# An antibody Fv against an I36 peptidase inhibitor

The target is an actinomycete protein of peptidase inhibitor family I36.

Target sequence: MSAISARVRPLRVAVPLAASIGLLLSTGSGTAQADTTADPATACPFSRTLCLFDQPDYNGARFTAQSLNPPTGVCVDLVEHGWGGTRARSAVNNAPQTPVLFAGSDCTGSPLPLSGNGLNASFTFDAKSVIVH

Starting antibody: VH: DVQLQESGPSLVKPSQTLSLTCSVTGDNIEFQPASWIRKFPGNRLEYMGYVTFDDDTDYNPSLKSRISITRDTSKNQYYLDLNSVTTEDTATYYCANNFMRYWGQGTLVTVSA VL: DIVLTQSPATLSVTPGNSVSLSCRASQSVGTSLHWYQQKSHESPRLLIKAASTLVSGIPSRFSGSGSGTDFTLSINSVETEDFGMYFCQQDSSYPSTFGGGTKLEIK

The site combines the target's N-terminus, a stretch from Asn69 to Cys75, a hydrophobic strand surface around Val100, and the loop from Asp106 to Gly109. Antibody residues are marked VH or VL and numbered sequentially along each chain; unmarked residues belong to the target.

All structures and changes in binding described here are computed, not measured. Each variant is compared with the reference, the best design so far, which changes only where stated.

## VH Y50H + VH F99H + VL S56N

VH Tyr50 packs against Met1, Pro71 and Thr72, and VH Phe99 against Met1, Gly73, Val74, Cys75 and Ile131. VL Ser56 grazes Asp106. The variant is predicted to be very harmful. No reliable pose emerges, perhaps because smaller, more polar histidines replace two well-packed rings.

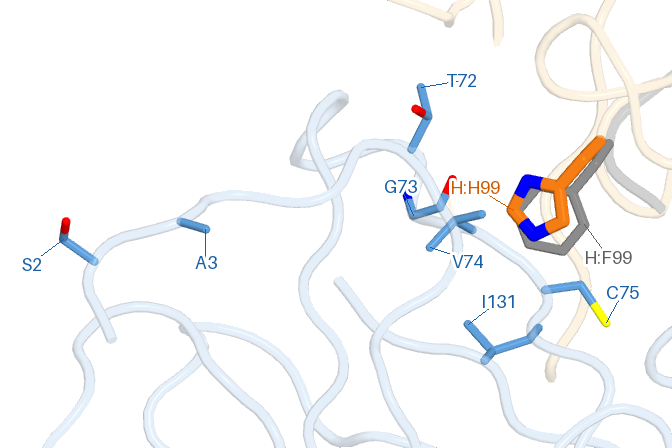
VH F99H near Gly73, Val74, Cys75 and Ile131, with the old side chain gray, the new one orange and target residues blue. These views use one predicted model apiece and draw its polar contacts as dashes; the text follows the consensus of the predictions, so the two can differ.

## VH F31Y + VH D56N + VL Y94L

VH Phe31 lies on Val100, Pro111 and Pro113, VH Asp56 hydrogen-bonds to Gln97, and VL Tyr94 has no stable contact. Together the mutations are predicted to be helpful, and this becomes the reference. VH Tyr31 keeps the ring's contacts and adds Phe102, while VH Asn56 only brushes Gln97 and VL Leu94 stays clear. Broader aromatic packing is a plausible cause.

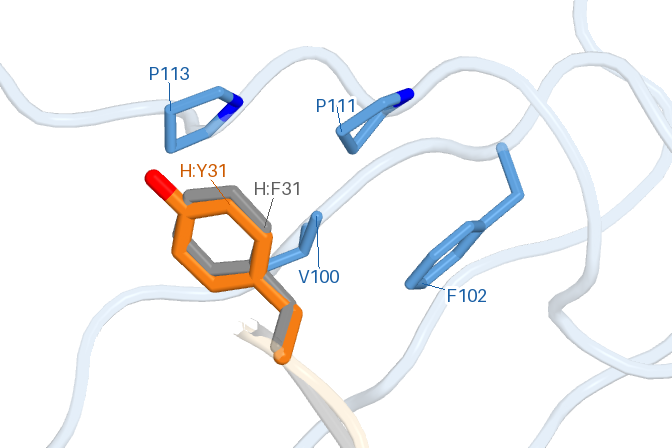
VH F31Y beside Val100, Phe102, Pro111 and Pro113.

## VH Y31F + VH T52I + VH N98Q

VH Tyr31 covers the Val100 patch, VH Thr52 skims Pro71 and Gln97, and VH Asn98 hydrogen-bonds to the backbone of Asp106 and Cys107. A very harmful effect is predicted, with no dependable pose. The starting design accommodates VH Phe31, so suspicion falls on the bulkier isoleucine or on a glutamine too long for those backbone bonds.

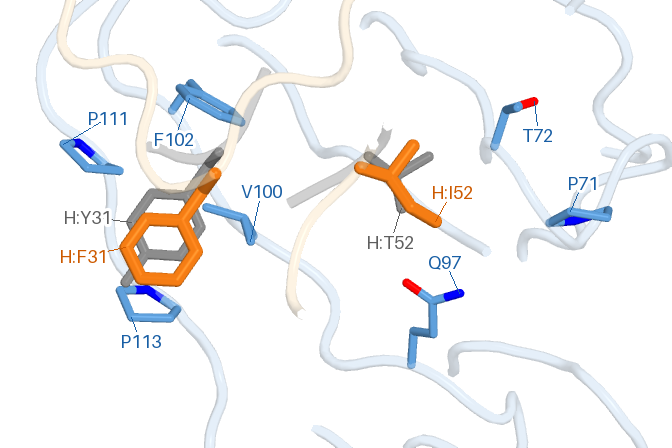
VH Y31F + VH T52I, overlaid on the reference pose near Pro71, Gln97 and Val100.

## VH Q32M + VH T52N + VL K49L

VH Gln32 bonds to the Cys107 backbone, VH Thr52 has only glancing contacts, and VL Lys49 touches Ala3 and forms a salt bridge with Asp106. This set is predicted to be strongly harmful. The pose is uncertain, but methionine and leucine cannot supply those polar links to the Asp106 loop.

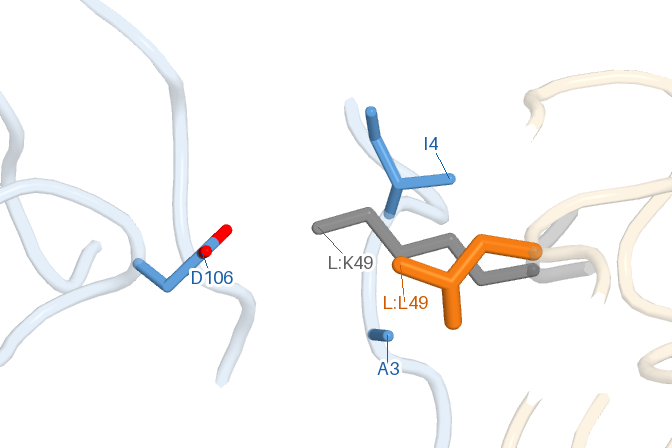
VL K49L, overlaid on the reference pose near Ala3, Ile4 and Asp106.

## VH T52R + VL S56T + VL D91N

VH Thr52 and VL Ser56 hardly reach the target, whereas VL Asp91 rests against Met1 and Ser2. The change is predicted to be harmful. In a shifted pose, VH Arg52 bonds to the Pro71 backbone and packs against Gln97 and His133, while VL Thr56 remains marginal. VL Asn91 leaves the N-terminus and VH Phe99 loses Ala3, which may outweigh the gains.

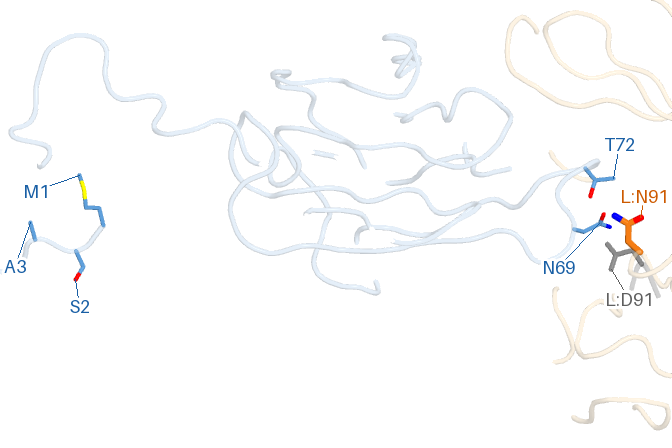
VL D91N near Met1, Ser2, Asn69 and Thr72.

## VH S35R + VH F99I + VL D91E

All three original residues meet Met1, VH Ser35 only faintly, and VH Phe99 also covers the Val74 patch. The combination is predicted to be severely harmful. No convincing pose is found; arginine may crowd the N-terminus, and isoleucine may substitute poorly for a flat ring.

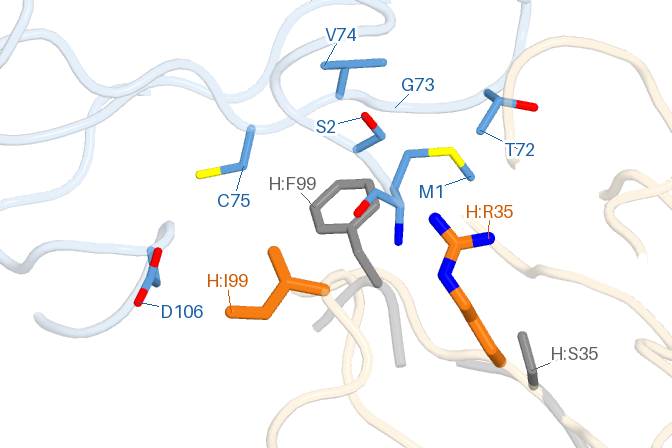
VH F99I + VH S35R near Met1, Gly73, Val74 and Cys75.

## VH Q32V + VH T52D + VL D91I

These mutations replace VH Gln32, bonded to Cys107, the scarcely engaged VH Thr52, and VL Asp91, which contacts Met1 and Ser2. The result is predicted to be helpful and becomes the reference. VH Val32 packs on Phe102, VL Ile91 on Ile4, and VH Asp52 hydrogen-bonds to His133. VH Asp27 gains a bond to the Gly109 backbone, though VH Phe53 loses His133 and VH Phe99 loses Ala3. Each new side chain suits its partner chemically, so the credit cannot be divided.

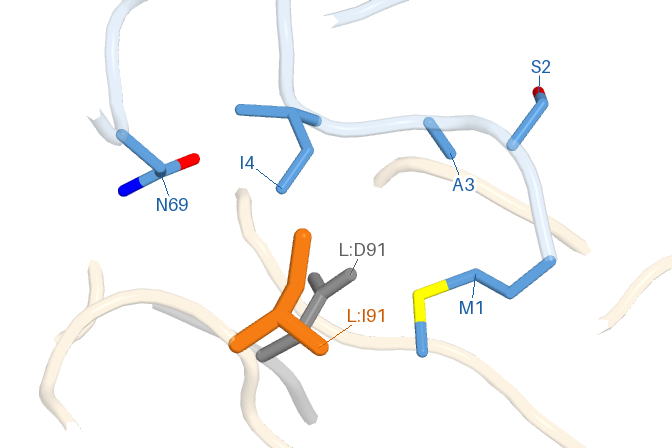
VL D91I near Met1, Ser2, Ala3 and Ile4.

## VH D27Q + VH N56H + VH M100L

VH Asp27 touches Thr108 and bonds to Gly109, VH Asn56 now bonds to Gln97, and VH Met100 has no lasting contact. The variant is predicted to be very harmful. The pose moves, VH Gln27 barely reaches the loop, VH His56 turns to Pro71, and VH Leu100 makes no contact. Losing both hydrogen bonds probably matters more than gaining a salt bridge from VL Lys49 to Asp106.

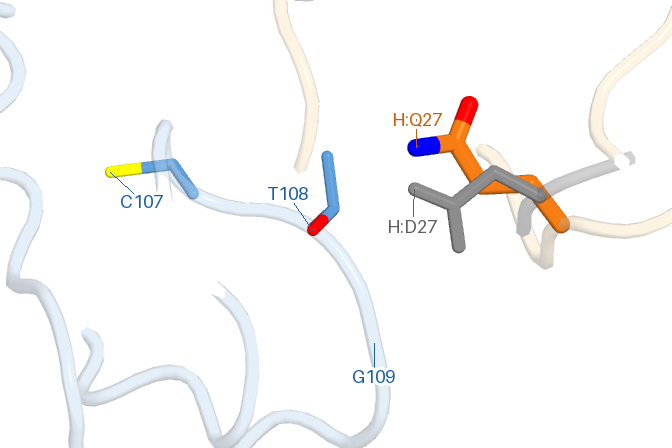
VH D27Q beside Cys107, Thr108 and Gly109.

## VH A34S + VH M100L + VL S96A

None of VH Ala34, VH Met100 and VL Ser96 touches the target consistently. Replacing them is predicted to be helpful, giving a new reference. VH Leu100 meets Ser2, VL Ala96 meets Met1 and VH Phe53 packs on Val100, while VH Ser34 makes no contact. A closer fit around the N-terminus may be responsible. The leucine was probably not the main fault in the previous variant.

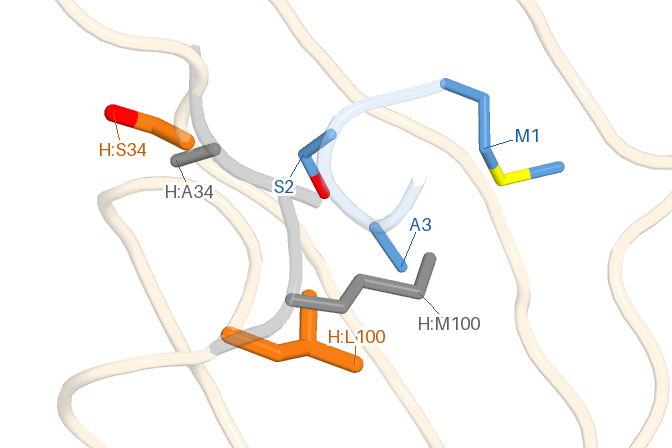
VH M100L + VH A34S near Met1, Ser2 and Ala3.

## VH D52G + VL I91D + VL L94Y

VH Asp52 bonds to His133, VL Ile91 packs on Ala3 and Ile4, and VL Leu94 now touches Met1 and Ile4. The exchange is predicted to be harmless but brings no gain. The His133 bond and several N-terminal contacts disappear as the pose shifts. VL Tyr94, VH Tyr50 and VH Asp58 gather around Pro71, and VL Asp91 bonds through its backbone to Asn69, apparently compensating.

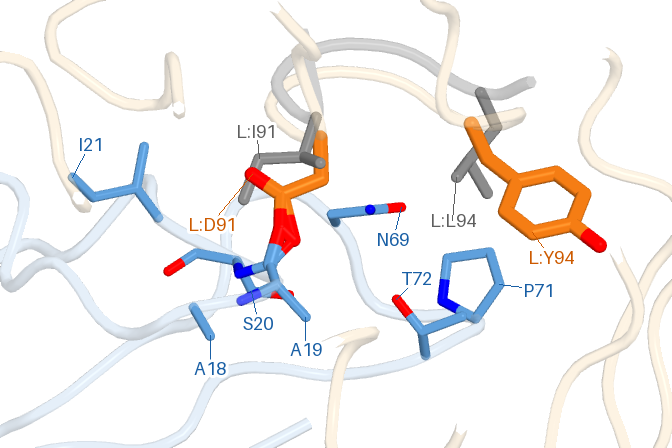
VL I91D + VL L94Y near Asn69, Pro71 and Thr72, with the reference antibody laid onto the variant's pose.

## VH N28S

VH Asn28, in CDR-H1, has no steady partner on the target. Serine here is predicted to be helpful and is carried into the reference. It makes no contact either, although VL Ile91 gains a backbone hydrogen bond to Asn69. The contacts do not explain how this mutation acts.

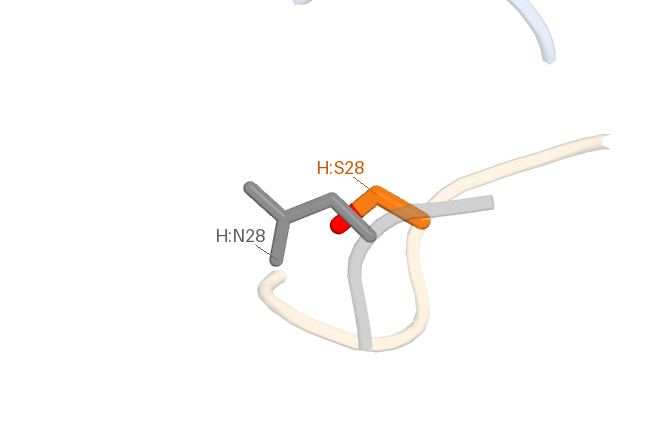
VH N28S, with no target residue close enough to be drawn.

## VH F99W

VH Phe99 packs on Ser2, Gly73, Val74, Cys75 and Ile131, and its backbone bonds to Ser2. Tryptophan alone is predicted to be very harmful. It keeps most of the packing and bonds to the Gly73 backbone, but loses Ser2. Contacts elsewhere with His133, Val100 and Asn69 also break, suggesting that the larger ring disturbs the wider fit.

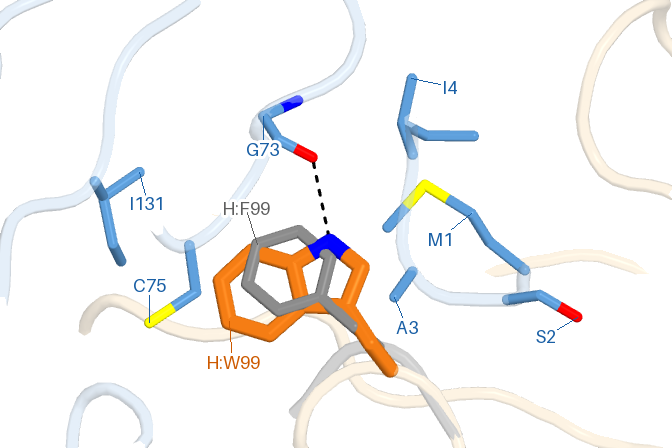
VH F99W among Ser2, Gly73, Cys75 and Ile131.

## VH F99L

Leucine replaces the same phenylalanine, which spans from Ser2 to Ile131. It too is predicted to be strongly harmful. VH Leu99 retains Gly73 through Cys75 but reaches neither Ser2 nor Ile131, and the pose shifts. Hydrophobicity alone seems insufficient: the position appears to need phenylalanine's size and shape.

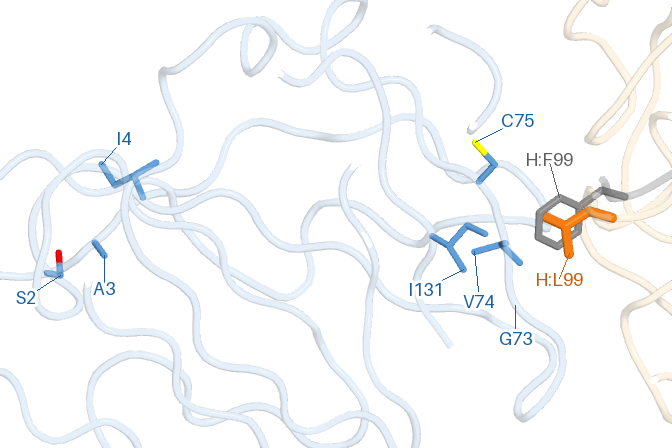
VH F99L among Ser2, Gly73, Val74, Cys75 and Ile131.

## VH N56M + VH F99W + VL K49R

VH Asn56 bonds to Gln97, VH Phe99 occupies its hydrophobic patch, and VL Lys49 now lies against Ile4. Again a very harmful effect is predicted. In an altered pose, VH Met56 trades Gln97 for Pro71, VL Arg49 loses contact, and VH Trp99 again gives up Ser2. The tryptophan could account for the result by itself.

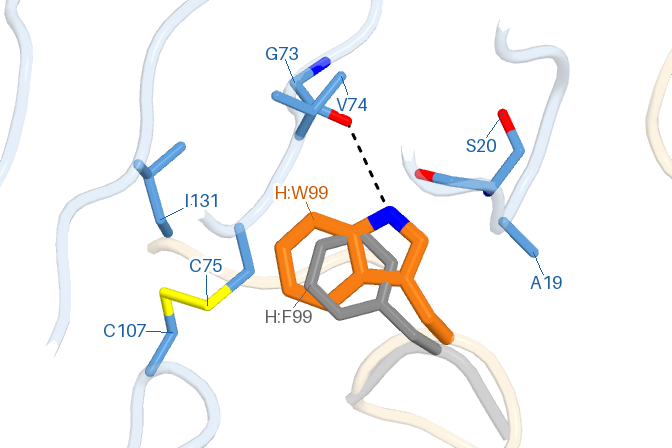
VH F99W near Gly73, Val74, Cys75 and Ile131, with the reference antibody laid onto the variant's pose.

## VH N98F + VL S32G + VL I91N

VH Asn98 bonds to the backbone of Asp106 and Cys107, VL Ser32 bonds to Ser5 and Asn69, and VL Ile91 packs on Met1, Ala3 and Asn69. These mutations are predicted to be severely harmful. The pose changes: VH Phe98 moves to Thr72, VL Gly32 touches nothing, and VL Asn91 keeps only the backbone bond to Asn69. Removing hydrogen-bonding side chains from both antibody chains is a likely cause.

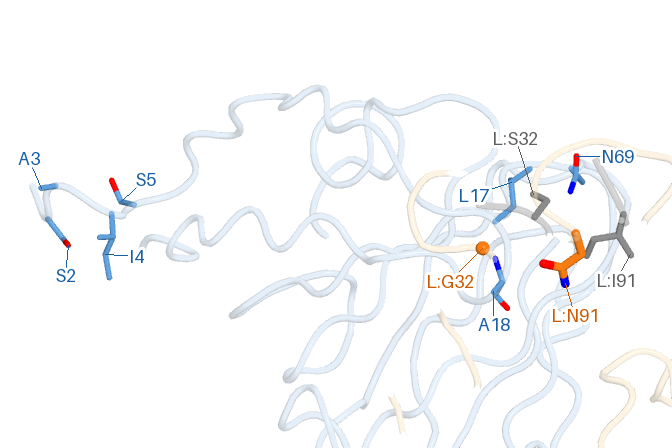
VL I91N + VL S32G near Ala3, Ile4, Ser5 and Asn69.

## VH D27T + VH N56S + VL H34W

VH Asp27 holds Thr108 and Gly109, VH Asn56 bonds to Gln97, and VL His34 packs on Ile4. The variant is predicted to be harmful. None of the replacements keeps a stable contact, and the VL bonds to Asn69 vanish, although VL Ile91 picks up Ile4. Threonine and serine may lack the reach, while tryptophan may be too bulky.

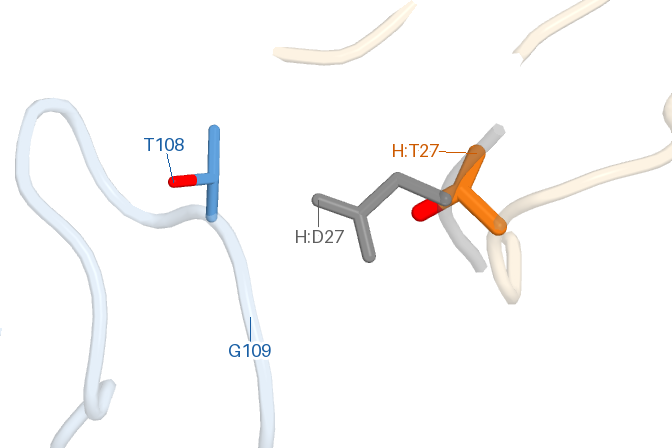
VH D27T beside Thr108 and Gly109.

## The resulting design

The best design is the reference established by VH N28S. It carries VH N28S + F31Y + Q32V + A34S + T52D + D56N + M100L and VL D91I + Y94L + S96A. It is predicted to bind far better than the starting antibody, with a confidently modelled interface.

Final antibody: VH: DVQLQESGPSLVKPSQTLSLTCSVTGDSIEYVPSSWIRKFPGNRLEYMGYVDFDDNTDYNPSLKSRISITRDTSKNQYYLDLNSVTTEDTATYYCANNFLRYWGQGTLVTVSA VL: DIVLTQSPATLSVTPGNSVSLSCRASQSVGTSLHWYQQKSHESPRLLIKAASTLVSGIPSRFSGSGSGTDFTLSINSVETEDFGMYFCQQISSLPATFGGGTKLEIK

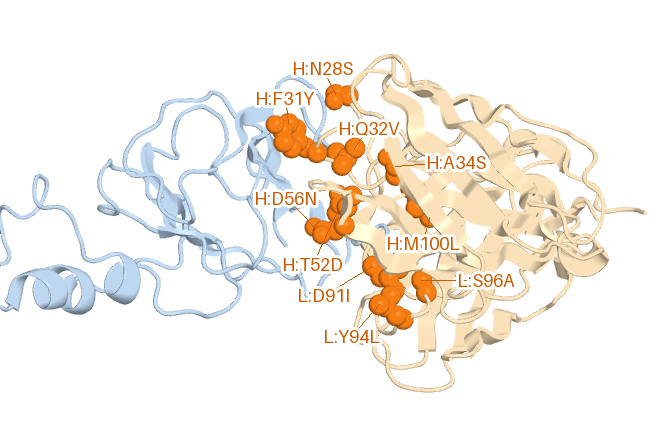
The whole complex, with the target pale blue, the antibody pale orange and side chains that differ from the start as orange spheres.

## What the target asks of a binder

The predictions favor phenylalanine at VH 99, against Gly73, Val74, Cys75 and Ile131; both a larger ring and an aliphatic replacement do poorly when tested alone. They also favor nonpolar packing on the Val100 and Phe102 surface, supplied by VH Tyr31, VH Val32 and VH Phe53. The N-terminus is accommodated by VH Tyr47, VL His34, VL Ile91 and VL Ala96, although a pose leaning on Pro71 fares about as well.

Around this packing, the models favor compact polar side chains: VH Asn98 and VH Asp27 for the backbone of the Asp106 loop, VH Asn56 for Gln97, and VL Ser32 for Ser5 and Asn69. VH Arg101 supplies a salt bridge to Asp106, while the bond from VH Asp52 to His133 appears replaceable. Most of these preferences rest on combined mutations and are less certain than that at VH 99.

The predictions argue against resizing VH Phe99, removing the polar anchors, or accepting a new contact that costs the fit elsewhere.